# Nanobody mutations against the toxin RelE

The target is the addiction module toxin RelE from Bacillales.

Target sequence: MSKQKYESEFHPKFFDTLDDATDHMTEEEFSMFYELFEHERKILEKNPYNNSRECKYGILREKGFRTMTFHSKLPKNGTGDMRIIFEVNEETKIVFYFAVGKRINERPRPADDIYSKAENMLKESQWNNN

Starting nanobody, numbered sequentially along the chain: QVQLVESGGGLVQAGDSLRLACAASGINFFYYRVGWFRQAPGKEREYIARIIPFDEHPYYADSVKGRYTISRDNAKNTAYLQMNSLKPEDTANYYCAAGRRFRRSKDLEGFHYWGQGTQVTVSS

A model of the two together, with the target as the first chain:
Amino acid sequence: MSKQKYESEFHPKFFDTLDDATDHMTEEEFSMFYELFEHERKILEKNPYNNSRECKYGILREKGFRTMTFHSKLPKNGTGDMRIIFEVNEETKIVFYFAVGKRINERPRPADDIYSKAENMLKESQWNNN
Amino acid sequence: QVQLVESGGGLVQAGDSLRLACAASGINFFYYRVGWFRQAPGKEREYIARIIPFDEHPYYADSVKGRYTISRDNAKNTAYLQMNSLKPEDTANYYCAAGRRFRRSKDLEGFHYWGQGTQVTVSS
Repeated sequence: MSKQKYESEFHPKFFDTLDDATDHMTEEEFSMFYELFEHERKILEKNPYNNSRECKYGILREKGFRTMTFHSKLPKNGTGDMRIIFEVNEETKIVFYFAVGKRINERPRPADDIYSKAENMLKESQWNNN
Repeated sequence: QVQLVESGGGLVQAGDSLRLACAASGINFFYYRVGWFRQAPGKEREYIARIIPFDEHPYYADSVKGRYTISRDNAKNTAYLQMNSLKPEDTANYYCAAGRRFRRSKDLEGFHYWGQGTQVTVSS
């Protein structure tokens, strides 16, 4: 059994999604978010499958992306409001962070929902895979 | 209240090295995008280097790439700019800046806090 941590890599647009998710926060809120986010990343990099699931729908499912739920603040109430969307390369032991953001569970799904943003990033990045 | 204070500027000879420091208070630099800028008299401010917390690959402008190194010391809440092989063209007032924008964009948006600057003069 492997005890090796996974290495991290980031899609360039990941940082845009992080900015979008945190731009409205006060300094105190941002500090709390950052600690929670880093905690979840460390857990994910030890075992990217244990606390995550495969994306269920659309191009994110087709491309094999996973999603991990977490809370943006304390105290934790109900289902976490945030998602990390990522994929895993088992040959290289890399967790590839694709997007992070808030789940907005509305109908029709708004453009600011994290899954909408991630889907749009995939459509745009098809020219940048090379 | 957020405050950034640059230090380490001065008069040096061409070919010398110099290390600038930017000490922060009121924010934790570890969580922030940190950049260095410079401005020579009569010229626009130039964006020369930047680091962000999640990415170990700093940005450098072509004019300084290979000669300058940006780094940080989280325990001291301080960022640094190591400047090697200095040229007279590097003469400028140097500013550090910080913000919560992590974009790798060339856009200057997202730097919300600025230092007062420290003068670097490189003589021939």

All structures and binding effects are computed by a model, and none is measured.

(1) With serine in place of Phe30 in the binder's CDR1, predicted affinity increases. The phenylalanine rests against target Tyr34, which serine only grazes, and binder Asp55 also loses its contact with target Phe15. These losses do not explain the gain, but they suggest that the ring is dispensable. This candidate becomes the template, the design on which further mutations are made.

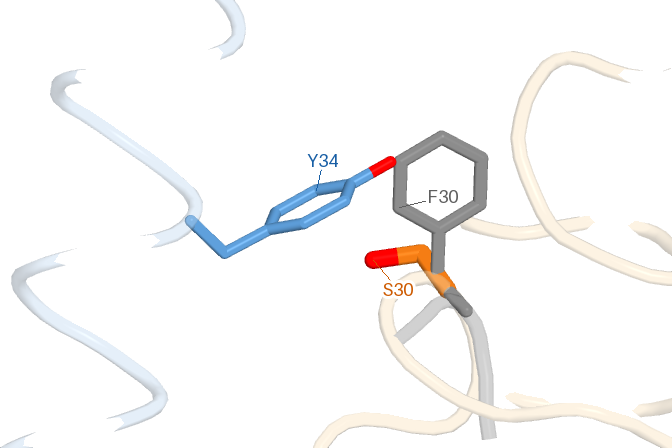
Serine in place of binder Phe30 near target Tyr34, with the old side chain gray, the new one orange and target residues blue. In every panel, a dashed line is a polar contact in that particular model; the discussion ignores those that don't recur across predictions.

(2) Leucine in place of Arg100 in CDR3 is strongly disfavored by the calculation. The arginine hydrogen-bonds to the backbone of target Met25 and lies against target Phe30, whereas the mutant cannot be placed reliably. Leucine is shorter and has no side-chain hydrogen-bond donor, which probably costs the binder an anchor. The template is unchanged.

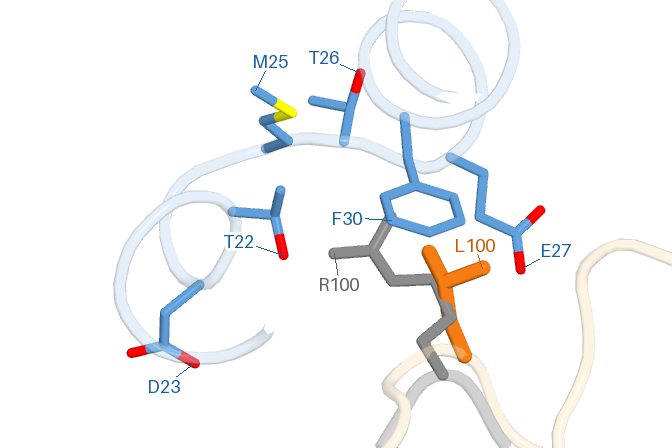
Leucine in place of binder Arg100, with target Met25, Thr26, Glu27 and Phe30.

(3) Lysine in place of Tyr32 in CDR1 gives a weaker modelled interaction. The tyrosine hydrogen-bonds to target Glu27. Lysine could in principle pair with that carboxylate, but no dependable complex emerges, so a positive charge seems a poor substitute for the rigid phenol. Tyr32 stays.

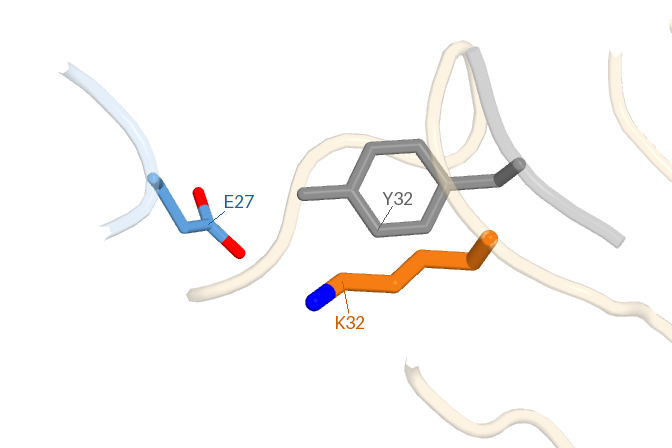
Lysine in place of binder Tyr32, beside target Glu27.

(4) A candidate with aspartate in place of Tyr31, tyrosine in place of Pro53 and leucine in place of Tyr113 is expected to be a much weaker binder. In the template, Tyr31 lies on target Phe30, Ser31, Tyr34 and Glu35, Pro53 in CDR2 touches target Tyr34, and Tyr113 in CDR3 hydrogen-bonds to target Glu27. The mutant's position is uncertain. Charge repulsion near Glu35, crowding at Tyr34 and a lost hydrogen bond are all plausible causes that cannot be separated here. None of the mutations is kept.

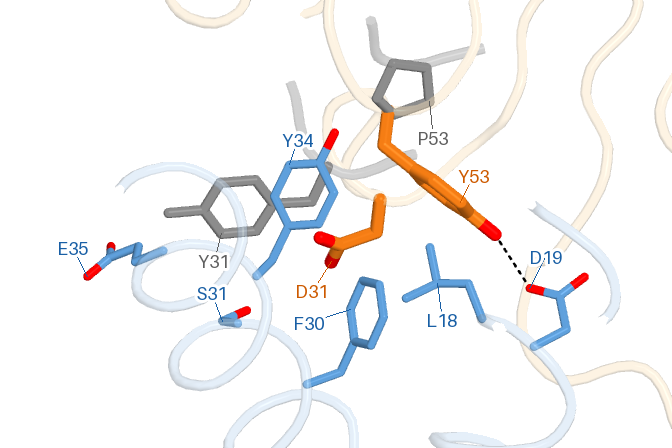
Tyrosine in place of binder Pro53 and aspartate in place of Tyr31, with target Phe30, Ser31, Tyr34 and Glu35.

(5) The calculation favors isoleucine in place of Tyr31. It keeps the packing against target Phe30, Ser31 and Tyr34 while giving up the contact and hydrogen bond with Glu35. A compact nonpolar side chain apparently suits this largely aromatic helix face, and the hydrogen bond seems unnecessary. Ile31 enters the template.

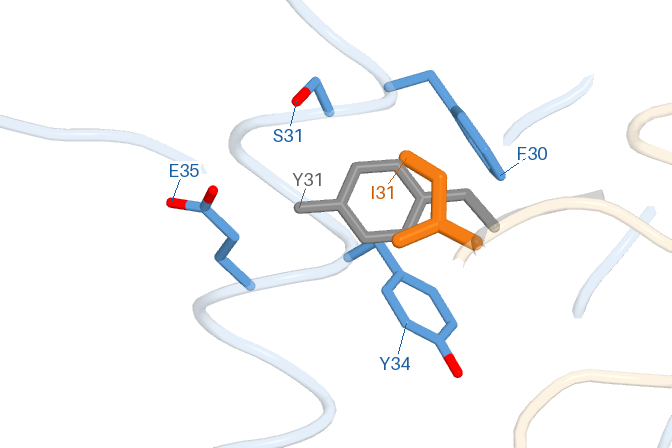
Isoleucine in place of binder Tyr31, with target Phe30, Ser31, Tyr34 and Glu35.

(6) Predicted affinity decreases sharply with threonine in place of Ile52, leucine in place of Phe102 and proline in place of Arg104. All three original residues, one in CDR2 and two in CDR3, touch target Phe15, and Phe102 also reaches target Leu18 and Phe30. The model finds no convincing arrangement for the mutant. The combination may uncover Phe15, or proline may distort CDR3, but no single mutation can be blamed. The template stands.

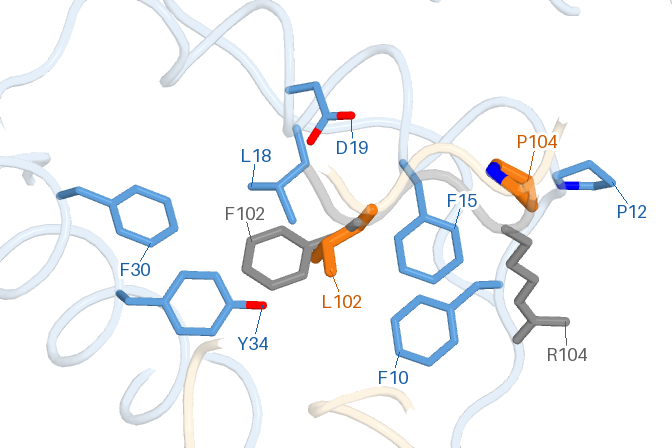
Leucine in place of binder Phe102 and proline in place of Arg104, with target Phe15, Leu18, Asp19 and Phe30.

(7) With tryptophan in place of Phe54, tyrosine in place of Arg100 and serine in place of Arg101, the modelled interaction gets much weaker. Phe54 in CDR2 sits among target Phe10, Phe15, Leu18, Tyr34, Phe37, Glu38 and Arg41. The two arginines form salt bridges with target Glu27 and Asp23, respectively. The mutant has no well-defined binding mode, perhaps because both the hydrophobic fit and the charge pairing are disturbed. All three mutations are dropped.

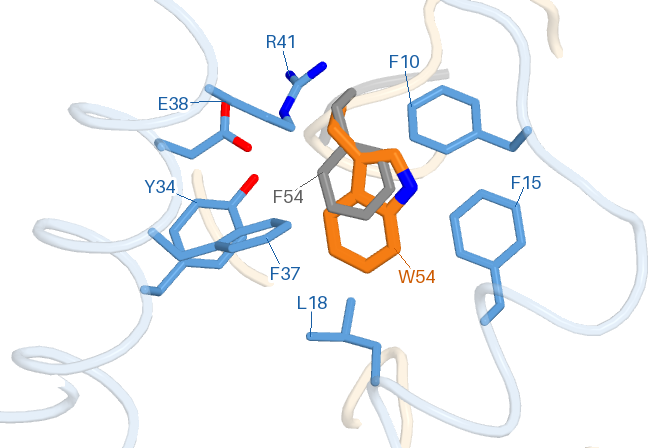
Tryptophan in place of binder Phe54, laid onto the template's pose, with target Phe10, Phe15, Leu18, Tyr34 and Phe37.

(8) Phenylalanine in place of Asp55 in CDR2 is disfavored by the calculation. The aspartate has no stable target contact, while the new ring reaches target Phe10, Phe15, Leu18, Phe37 and Arg41. However, binder Phe54 loses Phe10, Phe15 and Leu18, so the neighboring rings appear to compete for one site. Added contacts from CDR3 to target Asp19 seem not to compensate, and the template is retained.

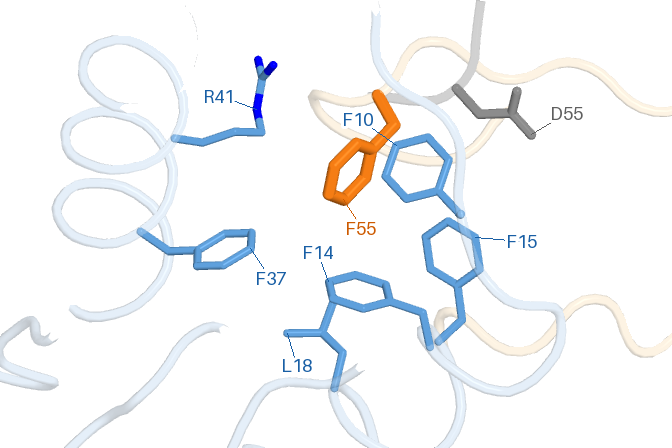
Phenylalanine in place of binder Asp55, with target Phe10, Phe15, Leu18, Phe37 and Arg41.

(9) Asparagine in place of Arg100 lowers predicted affinity. In this template the arginine hydrogen-bonds to the backbone of target Met25 and Thr26, pairs with Glu27 and rests on Phe30. Asparagine merely brushes target Asp19, although binder Arg103 gains a salt bridge there. Polarity alone seems insufficient without arginine's reach and charge, and Arg100 remains.

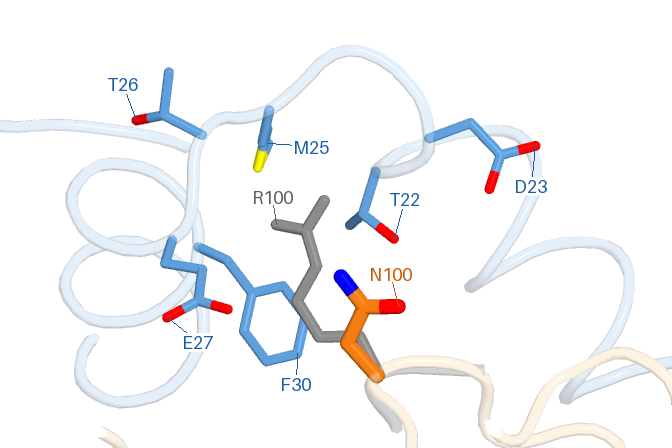
Asparagine in place of binder Arg100, with target Asp23, Met25, Thr26, Glu27 and Phe30.

(10) The candidate with tyrosine in place of Arg103 in CDR3 is expected to bind more weakly. Tyrosine keeps the main-chain hydrogen bond to target Asp19 and lies against that residue, but the salt bridge to target Asp16 disappears. This acidic helix probably prefers a positively charged partner. The mutation is not adopted.

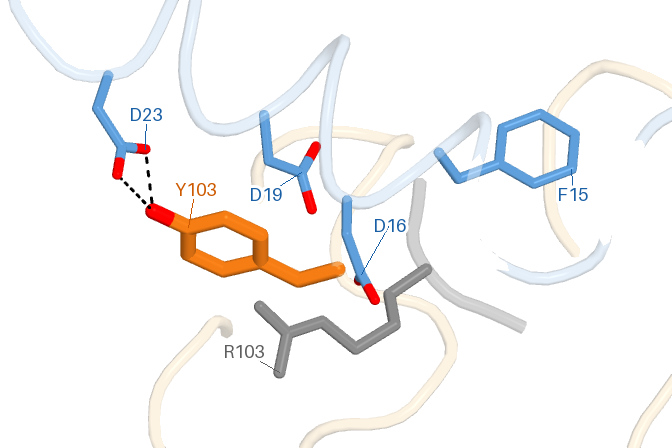
Tyrosine in place of binder Arg103, with target Asp16, Asp19 and Asp23.

(11) Tryptophan in place of Phe54, now on its own, weakens the modelled interaction. The indole still meets target Phe10, Leu18, Tyr34, Phe37 and Glu38, but loses Phe15 and Arg41. The larger ring seems to fit less well, even though binder Arg103 gains a salt bridge to target Asp19. The template keeps Phe54.

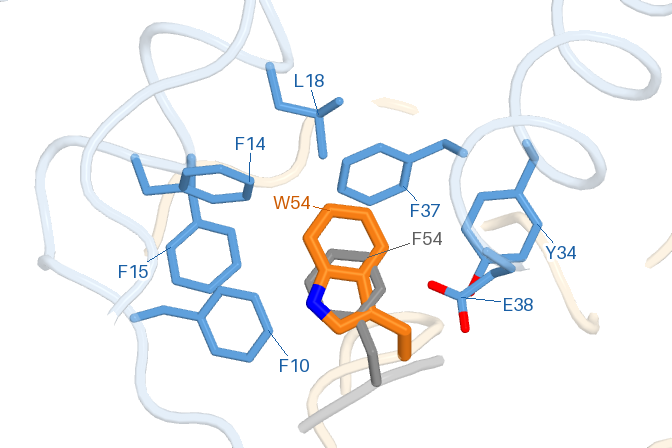
Tryptophan in place of binder Phe54, with target Phe10, Phe15, Leu18, Tyr34, Phe37 and Glu38.

(12) Glycine in place of Phe54 causes a large decrease in predicted affinity. It removes the side chain that fills the target's hydrophobic site between Phe15, Leu18, Tyr34 and Phe37, and the binder can no longer be positioned with confidence. Together with the tryptophan result, this suggests that the site suits a group about the size of a phenyl ring. The template does not change.

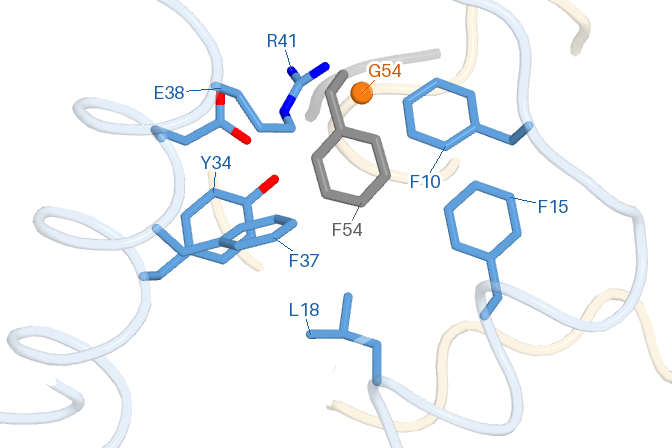
Glycine in place of binder Phe54, with target Phe10, Phe15, Leu18, Tyr34 and Phe37.

(13) With phenylalanine in place of Asp55, leucine in place of Phe102 and tyrosine in place of Phe111, the modelled interaction gets stronger. The binder shifts on the target. Phe55 covers target Phe10, Phe14, Phe15, Phe37, Arg41 and Tyr97, and its main chain hydrogen-bonds to Glu38. Binder Phe54 again gives up Phe10 and Phe15, but now gains target Phe30 and Phe33. Leu102 retains target Phe15 and Leu18 and leaves Phe30, while residue 111 in CDR3 has no stable target contact in either form.

Because Phe55 alone is disfavored in candidate 8, the gain appears to depend on the combination. One reading is that the smaller Leu102 makes room for Phe54 to move, so that both rings fit, although Tyr111 may also contribute. All three mutations join the template.

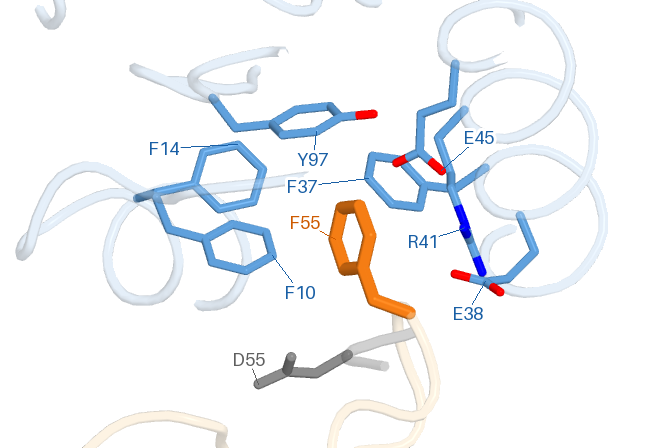
Phenylalanine in place of binder Asp55, with the old binder laid onto the new pose, and target Phe10, Phe14, Phe37, Glu38, Arg41 and Tyr97.

(14) The calculation strongly disfavors isoleucine in place of Pro53. Proline lies against target Tyr34, whereas isoleucine touches target Phe30 instead, and binder Phe55 loses its main-chain hydrogen bond to target Glu38. Proline's constrained backbone may hold the two following phenylalanines in position. Pro53 is retained.

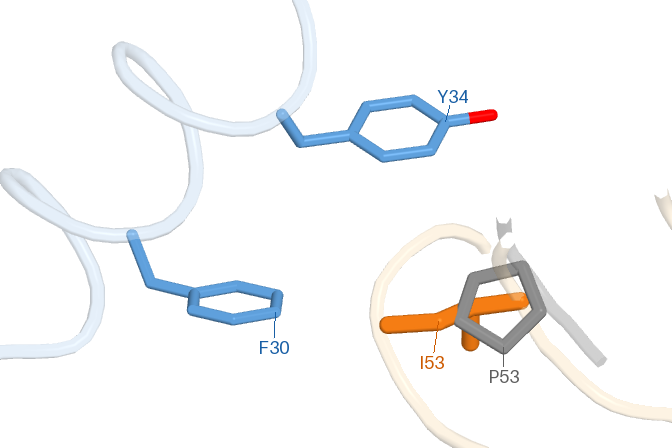
Isoleucine in place of binder Pro53, with target Phe30 and Tyr34.

(15) Aspartate in place of Gly99 in CDR3 is expected to give a stronger binder. Neither residue has a lasting contact with the target, so the effect is probably indirect, perhaps through a less flexible loop. Elsewhere, binder Tyr32 now packs against target Glu27, the Pro53 main chain hydrogen-bonds to target Tyr34, and Arg100 bonds to the backbone of target Thr22. This candidate becomes the template.

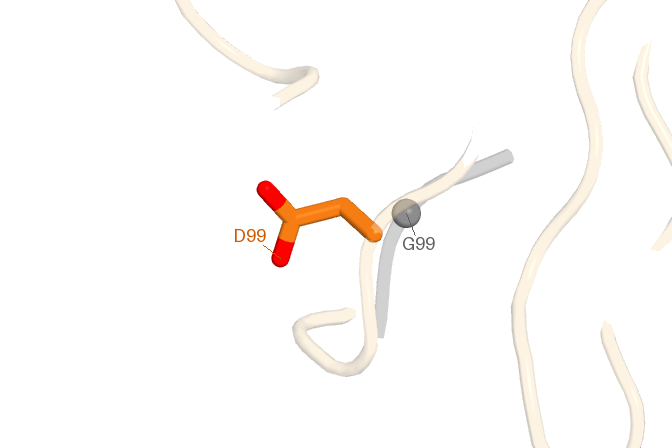
Aspartate in place of binder Gly99, with no target residue close enough to be drawn.

(16) Predicted affinity increases with glutamine in place of Ile52. Both side chains rest on target Phe15, so the contacts do not account for the difference. The position evidently accepts a polar group, and Gln52 is carried forward.

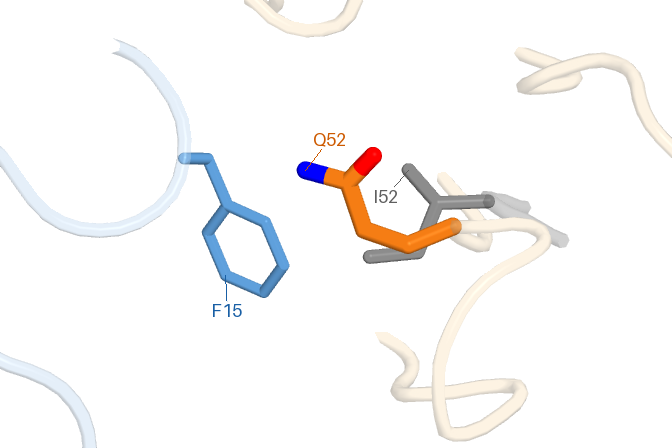
Glutamine in place of binder Ile52, beside target Phe15.

(17) Tryptophan in place of Pro53 makes the modelled interaction much weaker. The indole reaches target Tyr34, Phe37 and Glu38, but the main-chain hydrogen bond to Tyr34 is lost. Binder Phe54 moves off target Phe30 and back to Phe10 and Phe15, and CDR1 loses packing against target Ser31 and Glu27. As with isoleucine, replacing proline seems to disturb its neighbors' fit. The template is unchanged.

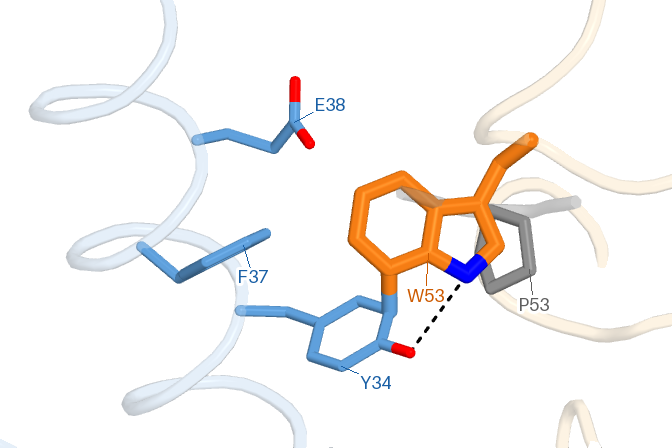
Tryptophan in place of binder Pro53, with target Tyr34, Phe37 and Glu38.

(18) Asparagine in place of Arg100, this time in the current template, is heavily disfavored by the calculation. The hydrogen bonds to the backbone of target Thr22 and Met25 and the packing on Phe30 give way to a marginal contact with Glu27. Binder Pro53 and Phe55 also lose their main-chain hydrogen bonds, and Leu102 leaves target Phe15, which binder His57 now touches. Arg100 thus appears to steady the wider interface, and it is kept.

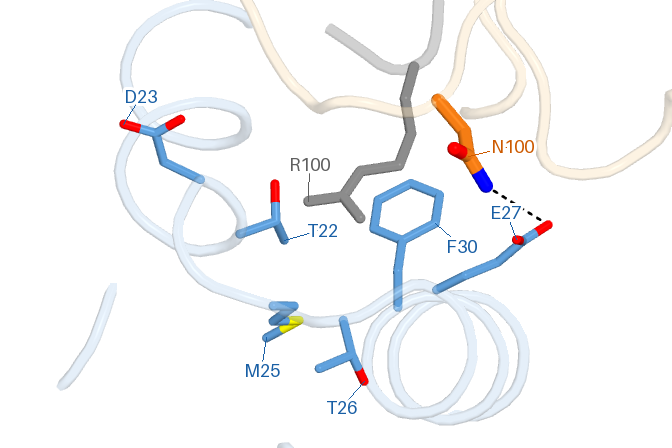
Asparagine in place of binder Arg100, with target Thr22, Met25, Glu27 and Phe30.

The best design overall is candidate 16, which carries Ser30, Ile31, Gln52, Phe55, Asp99, Leu102 and Tyr111. Its interface is modelled with confidence, and it is expected to be a much stronger binder than the starting nanobody.

Final sequence: QVQLVESGGGLVQAGDSLRLACAASGINFSIYRVGWFRQAPGKEREYIARIQPFFEHPYYADSVKGRYTISRDNAKNTAYLQMNSLKPEDTANYYCAADRRLRRSKDLEGYHYWGQGTQVTVSS

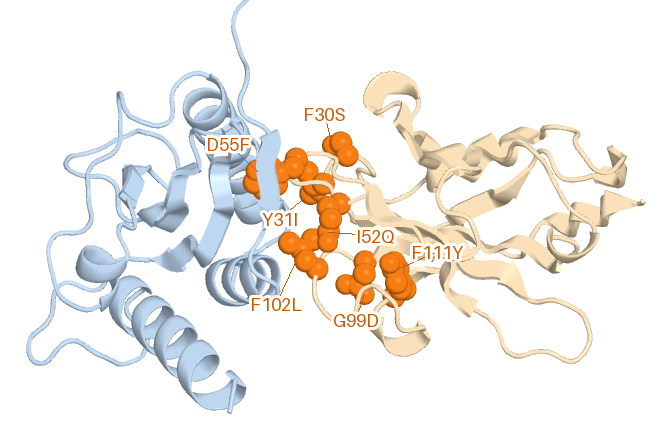
The whole final complex, with the target pale blue, the binder pale orange and side chains that differ from the start as orange spheres.

Against RelE, the predictions favor a hydrophobic center with polar anchors beside it. Binder Phe54 covers target Leu18, Phe30, Phe33, Tyr34 and Phe37, and Phe55 extends the coverage to Phe10, Phe14, Phe15 and Tyr97. The second ring is favored only in company with Leu102 and Tyr111, while proline is preferred just before the pair, at position 53. In CDR3, the long, positively charged Arg100 reaches the target backbone at Thr22 and Met25, and Arg103 pairs with target Asp19, Asp20 and Asp23. In CDR1, the calculation prefers a small Ser30, a nonpolar Ile31 on the target's aromatic helix face, and Tyr32 bonded to target Glu27. It also favors Gln52 against target Phe15 and Asp99 away from the contact surface.

The predictions argue against replacing either anchoring arginine with a neutral residue, putting lysine at position 32, enlarging or removing the ring at position 54, and exchanging Pro53 for a bulky side chain. An added hydrophobic group appears to help only when its neighbors can still find a good fit.